Substitutions in an antibody Fv modelled against ThiS

The target was thiamine biosynthesis protein ThiS from Eubacteriales.

Target sequence: MRVIVNGREEILAEGLPLRDFIHSKGLVPEAYVFMLNDRVLARDELDRIFLKENDRLEILRFVGGG

Starting Fv, with heavy and light chains each numbered sequentially: VH: QVQLQQSGAELARPGASVKLSCKASGYDFTKSIMQWLKQRPGQGLEWIGAILPYDGSTKFTQKFKDKATLTADKSSTTAYMQLSSLASEDSAVYYCARRHVATPEGVYWGQGTTLTVSS VL: QAVVTQESALTTSPGETVTLTCRSSTGAITEDHDANWVQEKPDHLFTGLIGGTTKRNPGVPARFSGSLIGDKAALIITGAQTEDEAIYFCALVINDTSVFGGGTKLTVL

Nothing was measured experimentally; all structures and binding effects were computational predictions.

Candidate 1 carried heavy p.Thr30Val + light p.Thr97Val. Predicted affinity for this variant went up. Each substitution replaced a hydroxyl with a methyl group, yet heavy position 30 (CDR-H1) still had no stable contact and light position 97 (CDR-L3) still only grazed target Val63. Elsewhere, heavy Tyr54 and Asp55 gained contact with target Ala42, while heavy Lys31 lost packing against target Met35 and Asp38. The local contacts did not explain the gain. Both substitutions entered the running best.

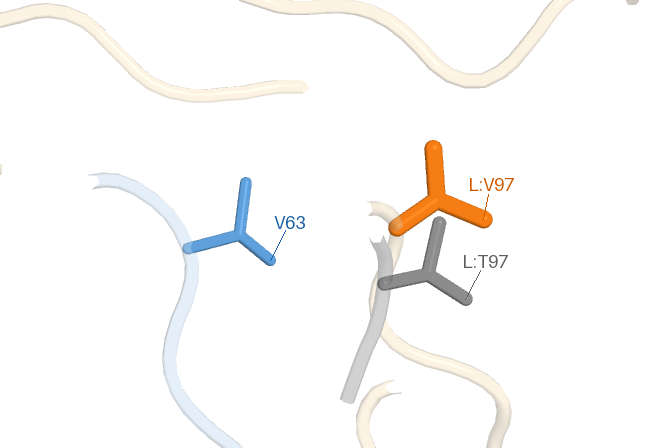
Light p.Thr97Val beside target Val63, with the old side chain gray, the new one orange and target residues blue. Dashes in these pictures mark polar contacts in a single prediction; the description keeps to bonds found in a majority of the models.

Candidate 2 carried heavy p.Tyr54Phe + p.Arg99Phe. This binder was expected to bind far less avidly than the running best. In CDR-H2, heavy Tyr54 had hydrogen-bonded to the backbone of target Val40; phenylalanine, lacking the hydroxyl, merely rested against target Met35 and Val40. In CDR-H3, heavy Arg99 had hydrogen-bonded to the backbone of target Arg61 and Phe62, whereas phenylalanine only lay against target Gly65. The binder also changed position. Either loss of polar bonding could have contributed, and the pair was dropped.

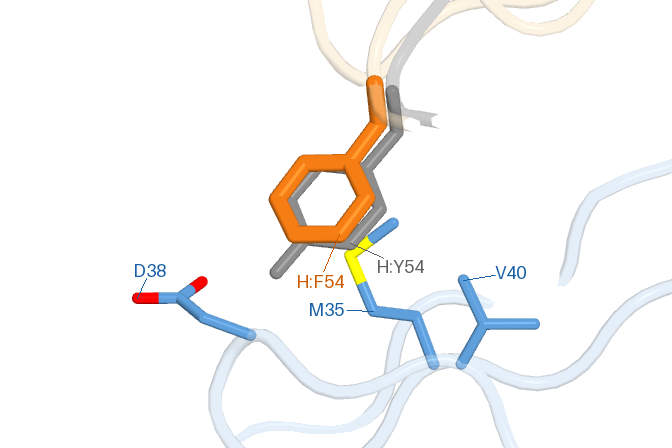
Heavy p.Tyr54Phe with target Met35, Asp38 and Val40, the old binder superposed on the new pose.

Candidate 3 bore heavy p.Gln35Thr + p.Thr58Pro and was predicted to bind with about unchanged strength. Heavy Gln35 (CDR-H1) had hydrogen-bonded to the backbone of the target's terminal Gly66, which the shorter threonine scarcely reached. Proline at heavy position 58 (CDR-H2) skimmed target Phe62, as threonine had. The glutamine's bond thus seemed dispensable, unless the proline offset its loss. Neither substitution was kept.

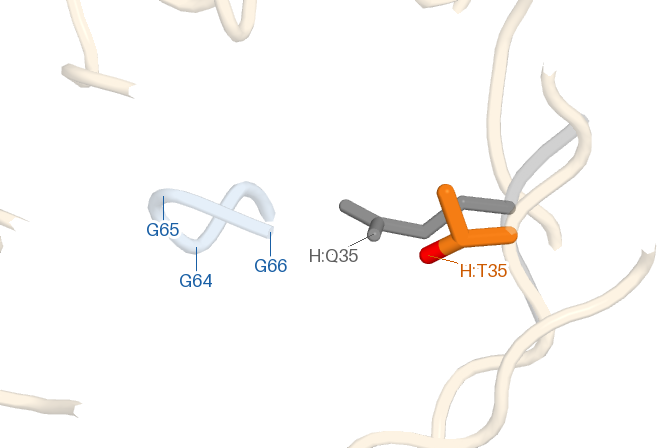
Heavy p.Gln35Thr with target Gly64, Gly65 and Gly66.

Candidate 4 carried heavy p.Arg99Thr alone, and its predicted affinity fell sharply. Threonine made neither of the arginine's bonds to the backbone of target Arg61 and Phe62, and only brushed target Gly64 and Gly65. The binder settled differently, losing the bond from heavy Gln35 to target Gly66 but gaining a salt bridge between light Asp34 and target Arg61. The long arginine, whose guanidinium group suits backbone carbonyls, appeared to anchor the target's tail, and it was retained.

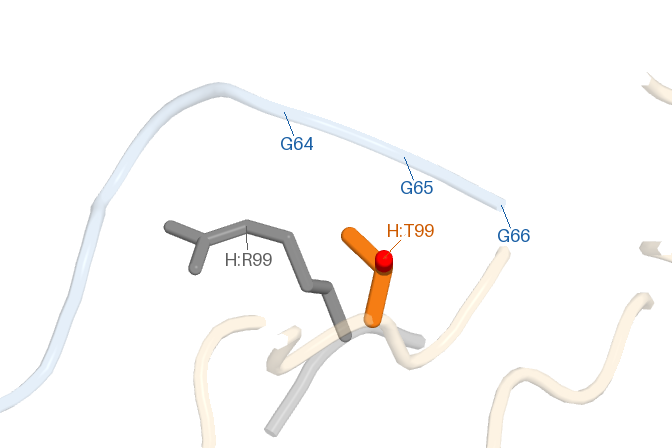
Heavy p.Arg99Thr with target Gly64 to Gly66, the old binder superposed on the new pose.

Candidate 5, the binder with heavy p.Tyr54Val, was expected to bind more avidly than the running best. Tyrosine had lain against target Val40, Leu41 and Ala42 and bonded to that loop's backbone; valine gave up the bond and made only glancing contact. The contacts alone did not account for the gain, although a compact side chain may have been easier to accommodate beside the loop than a ring. The substitution was carried forward.

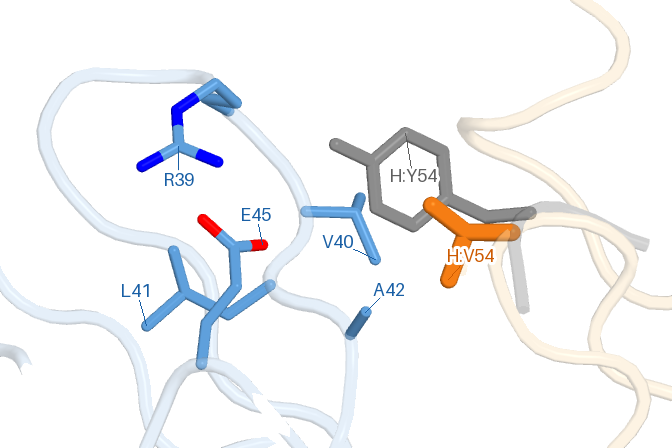
Heavy p.Tyr54Val with target Arg39 to Ala42 and Glu45.

Candidate 6, bearing heavy p.Asp55Phe + p.Ala102Phe, was predicted to bind much less strongly. Heavy Asp55 (CDR-H2) had hydrogen-bonded to the backbone of target Arg43; phenylalanine traded this for nonpolar contact with target Val40, Leu41 and Ala42. At heavy position 102 (CDR-H3), the new ring pressed against target Val33, Met35, Glu58 and Leu60, a surface alanine had hardly met. The lost bond or the added bulk may have outweighed the broader contact. Both substitutions were discarded.

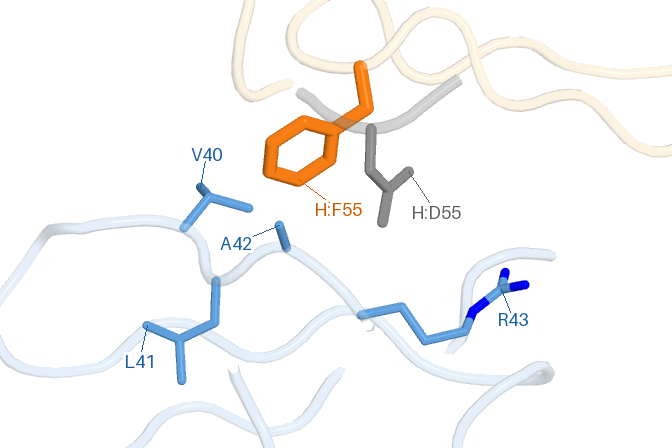
Heavy p.Asp55Phe with target Val40 to Arg43.

Candidate 7 combined heavy p.Arg99Val + p.Val101Leu. Its predicted affinity dropped steeply. Valine at heavy position 99 touched target Gly65 but could not replace the arginine's hydrogen bonds. Heavy Val101 (CDR-H3) had sat against the hydrophobic target residues Val33 and Leu60, whereas leucine met target Arg61 in a displaced complex. Given candidate 4, removing the arginine could have sufficed, leaving the leucine's own effect unresolved. The running best stood.

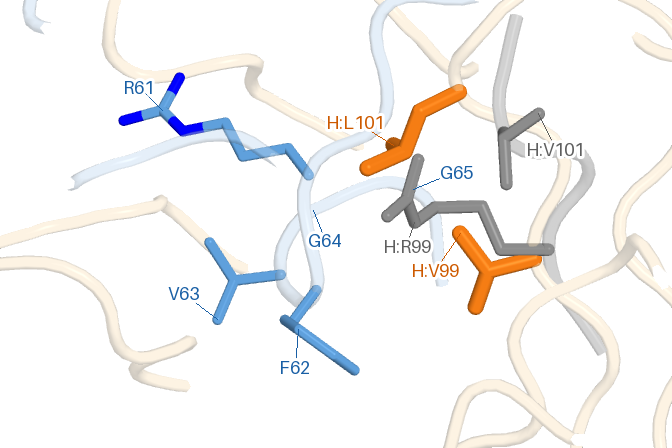
Heavy p.Arg99Val + p.Val101Leu with target Arg61 to Gly65, the old binder superposed on the new pose.

Candidate 8, with light p.Asp34Asn, was expected to bind about as avidly as the running best. In CDR-L1, the aspartate had hydrogen-bonded to the backbone of target Gly65, and asparagine bonded to that of target Gly64 instead. Heavy Gln35 gained a bond to target Gly65, while light Asp32 lost its bond to target Arg61. A neutral polar group apparently served this glycine stretch as well as a charged one. The substitution was not adopted.

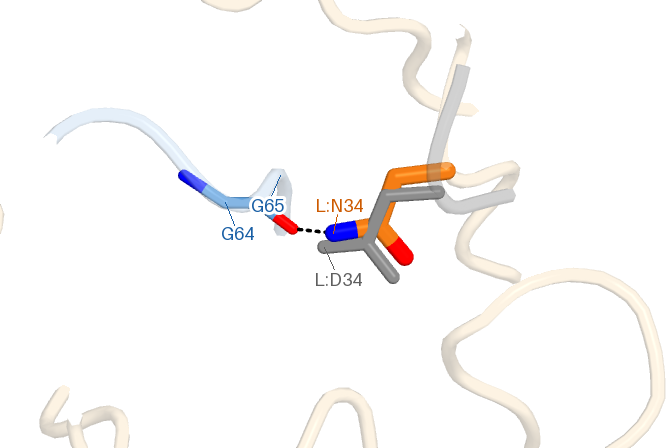
Light p.Asp34Asn with target Gly64 and Gly65.

Candidate 9 bore heavy p.Val54Phe + light p.Asp32Tyr and was predicted to bind less strongly. Phenylalanine restored close contact with target Val40, Leu41 and Ala42. Light position 32 (CDR-L1) bonded to target Arg61 through its own backbone, and that bond survived the change to tyrosine. The result fitted a preference for a small residue at heavy position 54, but the light substitution could also have been responsible. Neither was retained.

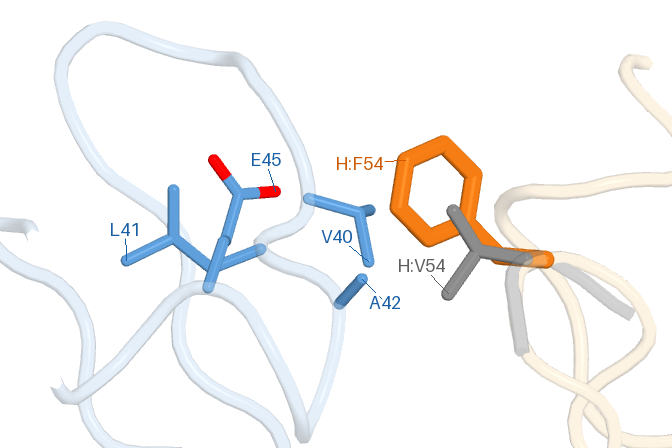
Heavy p.Val54Phe with target Val40, Leu41, Ala42 and Glu45.

Candidate 10 carried heavy p.Leu52Met + p.Val54Phe. Predicted affinity for this variant went down markedly. Heavy Leu52 (CDR-H2) had nestled against target Val33 and Phe62; the more flexible methionine kept both and reached target Val40, while phenylalanine again covered target Val40 to Ala42. The contacts did not explain the decline, though crowding by two enlarged neighbours was possible. The pair was set aside.

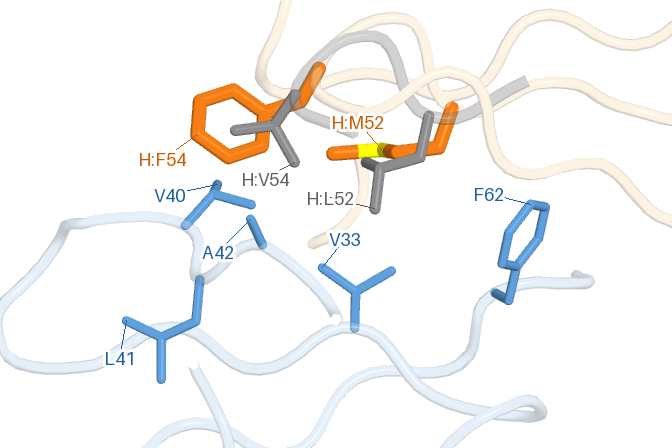
Heavy p.Leu52Met + p.Val54Phe with target Val33, Val40 to Ala42 and Phe62.

Candidate 11, the binder with heavy p.Arg99Tyr, was expected to bind far less avidly than the running best. No reliable arrangement of the complex emerged, so new contacts could not be assigned. A rigid ring with a hydroxyl presumably could not reproduce the arginine's bonding to target Arg61 and Phe62, and arginine stayed.

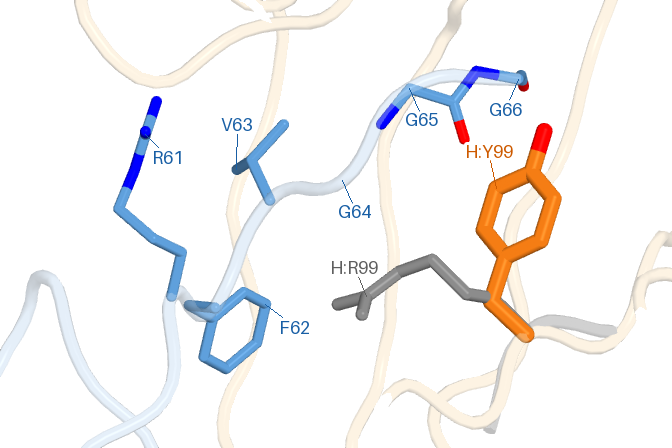
Heavy p.Arg99Tyr with target Arg61 to Gly66, the variant superposed on the earlier design's pose.

Candidate 12, bearing heavy p.Arg99Lys + light p.His33Asn, was predicted to bind less strongly. Lysine preserved the positive charge but lost the bonds to target Arg61 and Phe62, only grazing target Gly64 and Gly65. Heavy Gln35 and light Asn36 also lost their hold on the target's terminal glycines. Light position 33 (CDR-L1) had no lasting contact before or after. Although its effect was not separated, the result suggested that charge alone could not replace the guanidinium group. Both substitutions were dropped.

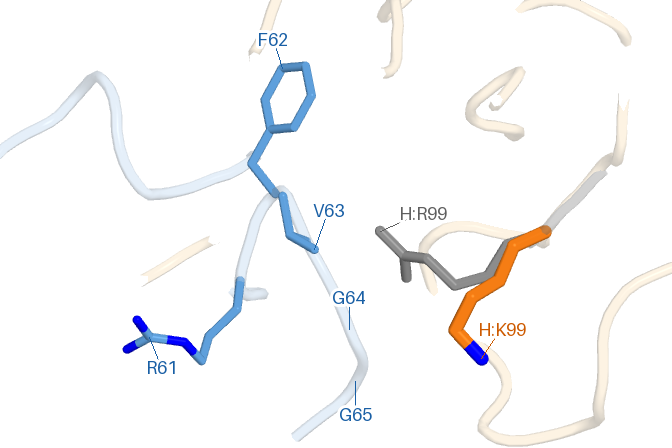
Heavy p.Arg99Lys with target Arg61 to Gly65.

Candidate 13 carried heavy p.Val30Thr + light p.Val93Ala, and its predicted affinity rose. Heavy position 30, back to its starting threonine, stayed in marginal contact with target Val40. Light Val93 (CDR-L3) had touched target Arg61, Val63 and Gly64, whereas alanine kept only Gly64. Meanwhile heavy Leu52, Val54 and Asp55 gained packing against target Val40, Ala42 and Arg43, respectively. A smaller residue beside the tail may have let the target seat more closely, but neither substitution was tested alone. Both passed into the running best.

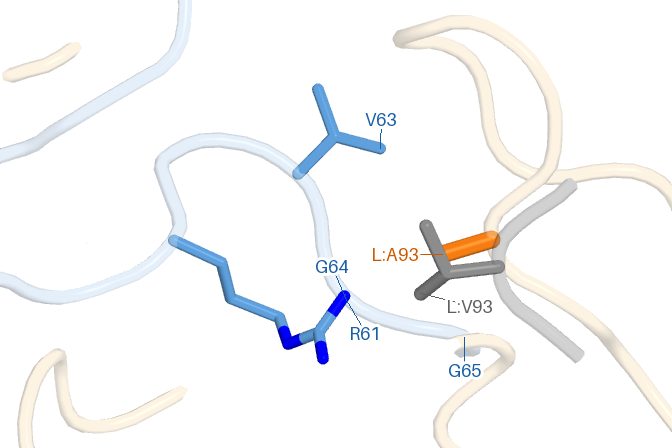
Light p.Val93Ala with target Arg61, Val63, Gly64 and Gly65.

Candidate 14, with heavy p.Asp55Thr + light p.Asp96Leu, was expected to bind much less avidly than the running best. Threonine at heavy position 55 still met target Ala42 but lost both the packing and the backbone bond at target Arg43. Leucine at light position 96 (CDR-L3) firmed up a faint contact with target Ala31, while light Leu92 lost its backbone bond to target Gly65. As in candidate 6, the aspartate may have mattered, since a carboxylate suits exposed backbone amides at a helical turn. The pair was not kept.

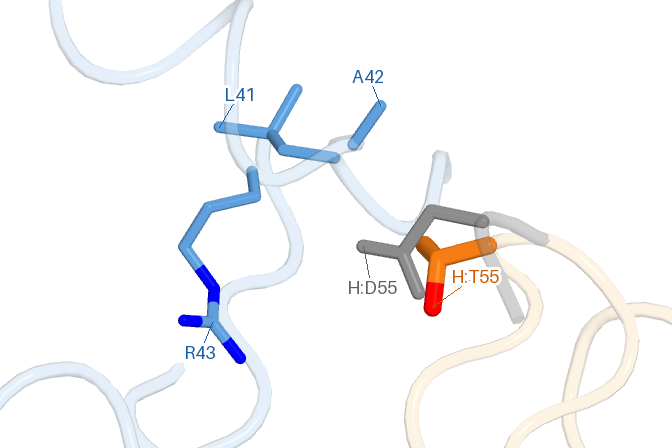
Heavy p.Asp55Thr with target Leu41, Ala42 and Arg43.

Candidate 15 bore light p.Asp32Asn and was predicted to bind with essentially unchanged strength. The hydrogen bond to target Arg61 persisted. Because it came from the binder's backbone, the side chain's charge probably mattered little. The running best kept its aspartate.

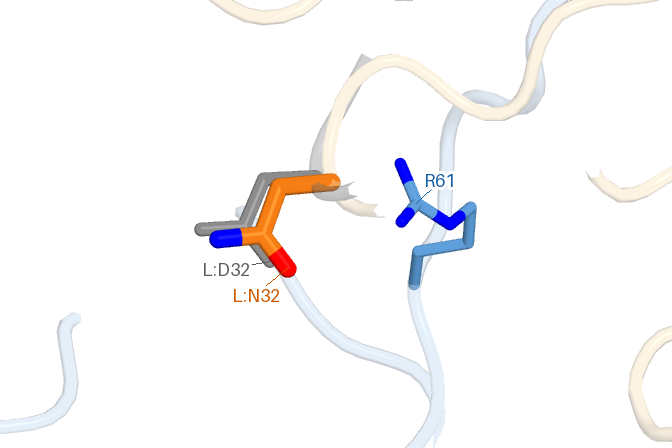
Light p.Asp32Asn with target Arg61.

Candidate 16 combined heavy p.Asp55Tyr + p.Arg99Leu. Predicted affinity for the variant fell greatly. The complex could not be modelled with confidence, leaving the new contacts unknown. The substitutions removed the side chains that had bonded to the backbone of target Arg43 and of target Arg61 and Phe62, and either loss might have been responsible. Both were discarded.

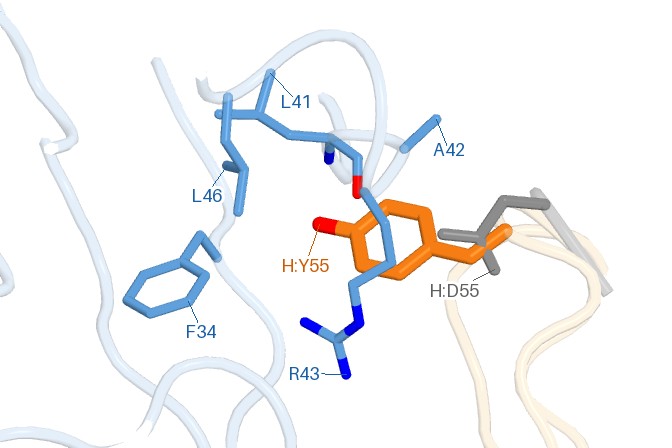
Heavy p.Asp55Tyr with target Phe34, Leu41 to Arg43 and Leu46, the variant superposed on the earlier design's pose.

Candidate 17, the binder with heavy p.Ala50Thr + p.Leu52Tyr, was expected to bind less avidly than the running best. Threonine at heavy position 50 (CDR-H2) met target Phe62 more closely than alanine had. Tyrosine kept the leucine's contacts with target Val33, Val40 and Phe62 and added a bond to the backbone of target Leu41. However, heavy Lys59 lost its bond to target Glu30, and heavy Arg99 its packing against target Gly64. The extra bulk may have disturbed these neighbouring interactions, and neither substitution was adopted.

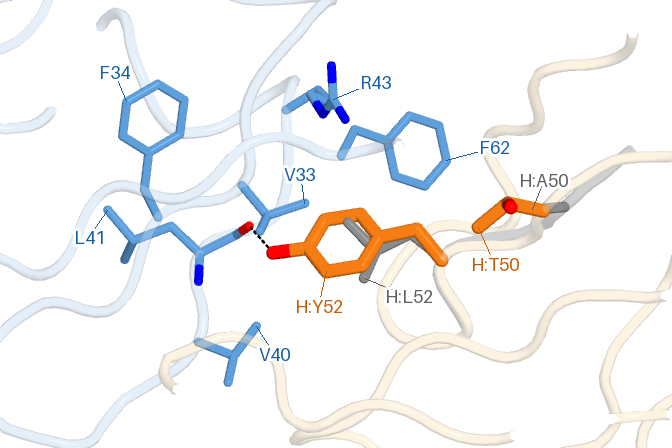
Heavy p.Ala50Thr + p.Leu52Tyr with target Val33, Phe34, Val40, Leu41, Arg43 and Phe62.

Candidate 18, bearing heavy p.Val107Gln + light p.Ser98Leu, was predicted to bind less strongly. Heavy position 107 (CDR-H3) lost its slight contact with target Gly66. Light Ser98 (CDR-L3) had hydrogen-bonded to the backbone of target Gly65, whereas leucine, unable to do so, only skimmed target Val63. Heavy Gln35 and light Asn36 also parted from target Gly66. Replacing a small polar side chain probably loosened the tail, although that effect was not isolated. The running best was unchanged.

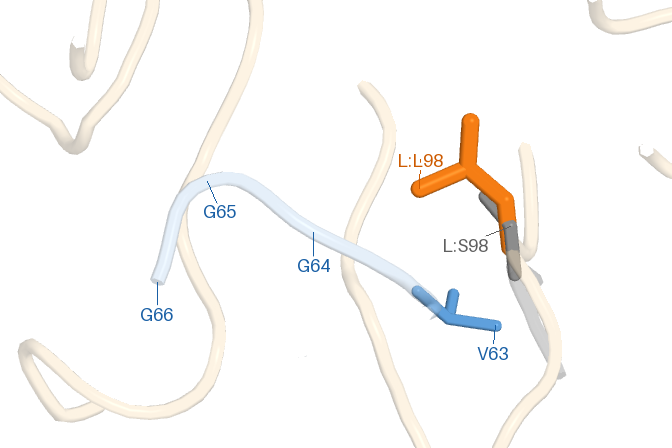
Light p.Ser98Leu with target Val63 to Gly66.

The best design overall was candidate 13, which differed from the start by heavy p.Tyr54Val + light p.Val93Ala + light p.Thr97Val. Its interface was modelled confidently, and its predicted binding was far stronger than that of the starting Fv.

Final sequence: VH: QVQLQQSGAELARPGASVKLSCKASGYDFTKSIMQWLKQRPGQGLEWIGAILPVDGSTKFTQKFKDKATLTADKSSTTAYMQLSSLASEDSAVYYCARRHVATPEGVYWGQGTTLTVSS VL: QAVVTQESALTTSPGETVTLTCRSSTGAITEDHDANWVQEKPDHLFTGLIGGTTKRNPGVPARFSGSLIGDKAALIITGAQTEDEAIYFCALAINDVSVFGGGTKLTVL

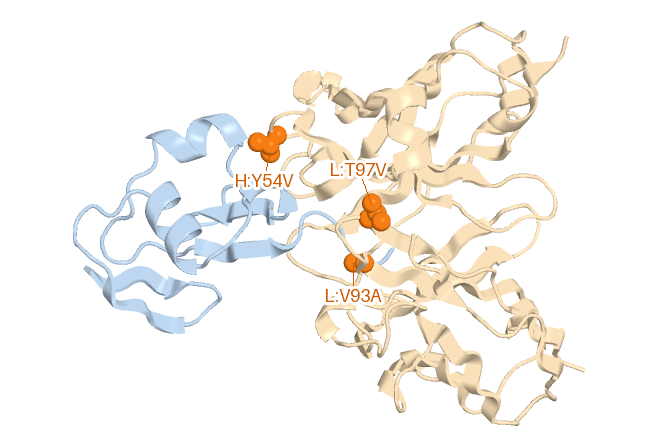
The whole final complex, with the target pale blue, the binder pale orange and side chains that differ from the start as orange spheres.

Overall, the predictions favored a binder that held the target's tail, Arg61 to Gly66, through backbone hydrogen bonds. Heavy Arg99 was the clearest requirement, as every candidate replacing it fared worse, even with lysine. Around the target's glycines, which offer no side chains, the favored design had polar residues at light positions 34, 36 and 98 and a small alanine at light position 93. Asparagine was tolerated at light positions 32 and 34.

Hydrophobic contact came from heavy Ile33, Trp47, Leu52 and Val101 against target Val33, Val40, Leu60, Phe62 and Val63, with heavy Lys59 bonding to target Glu30 alongside. Near target Val40 to Arg43, the predictions favored a compact valine at heavy position 54 and, on evidence from paired substitutions only, aspartate at heavy position 55. They disfavored candidates that placed aromatic rings at heavy positions 52, 54, 55 or 99, or that gave up the backbone bonds of heavy Asp55, heavy Arg99 or light Ser98. Added bulk often enlarged the contact surface while lowering predicted affinity.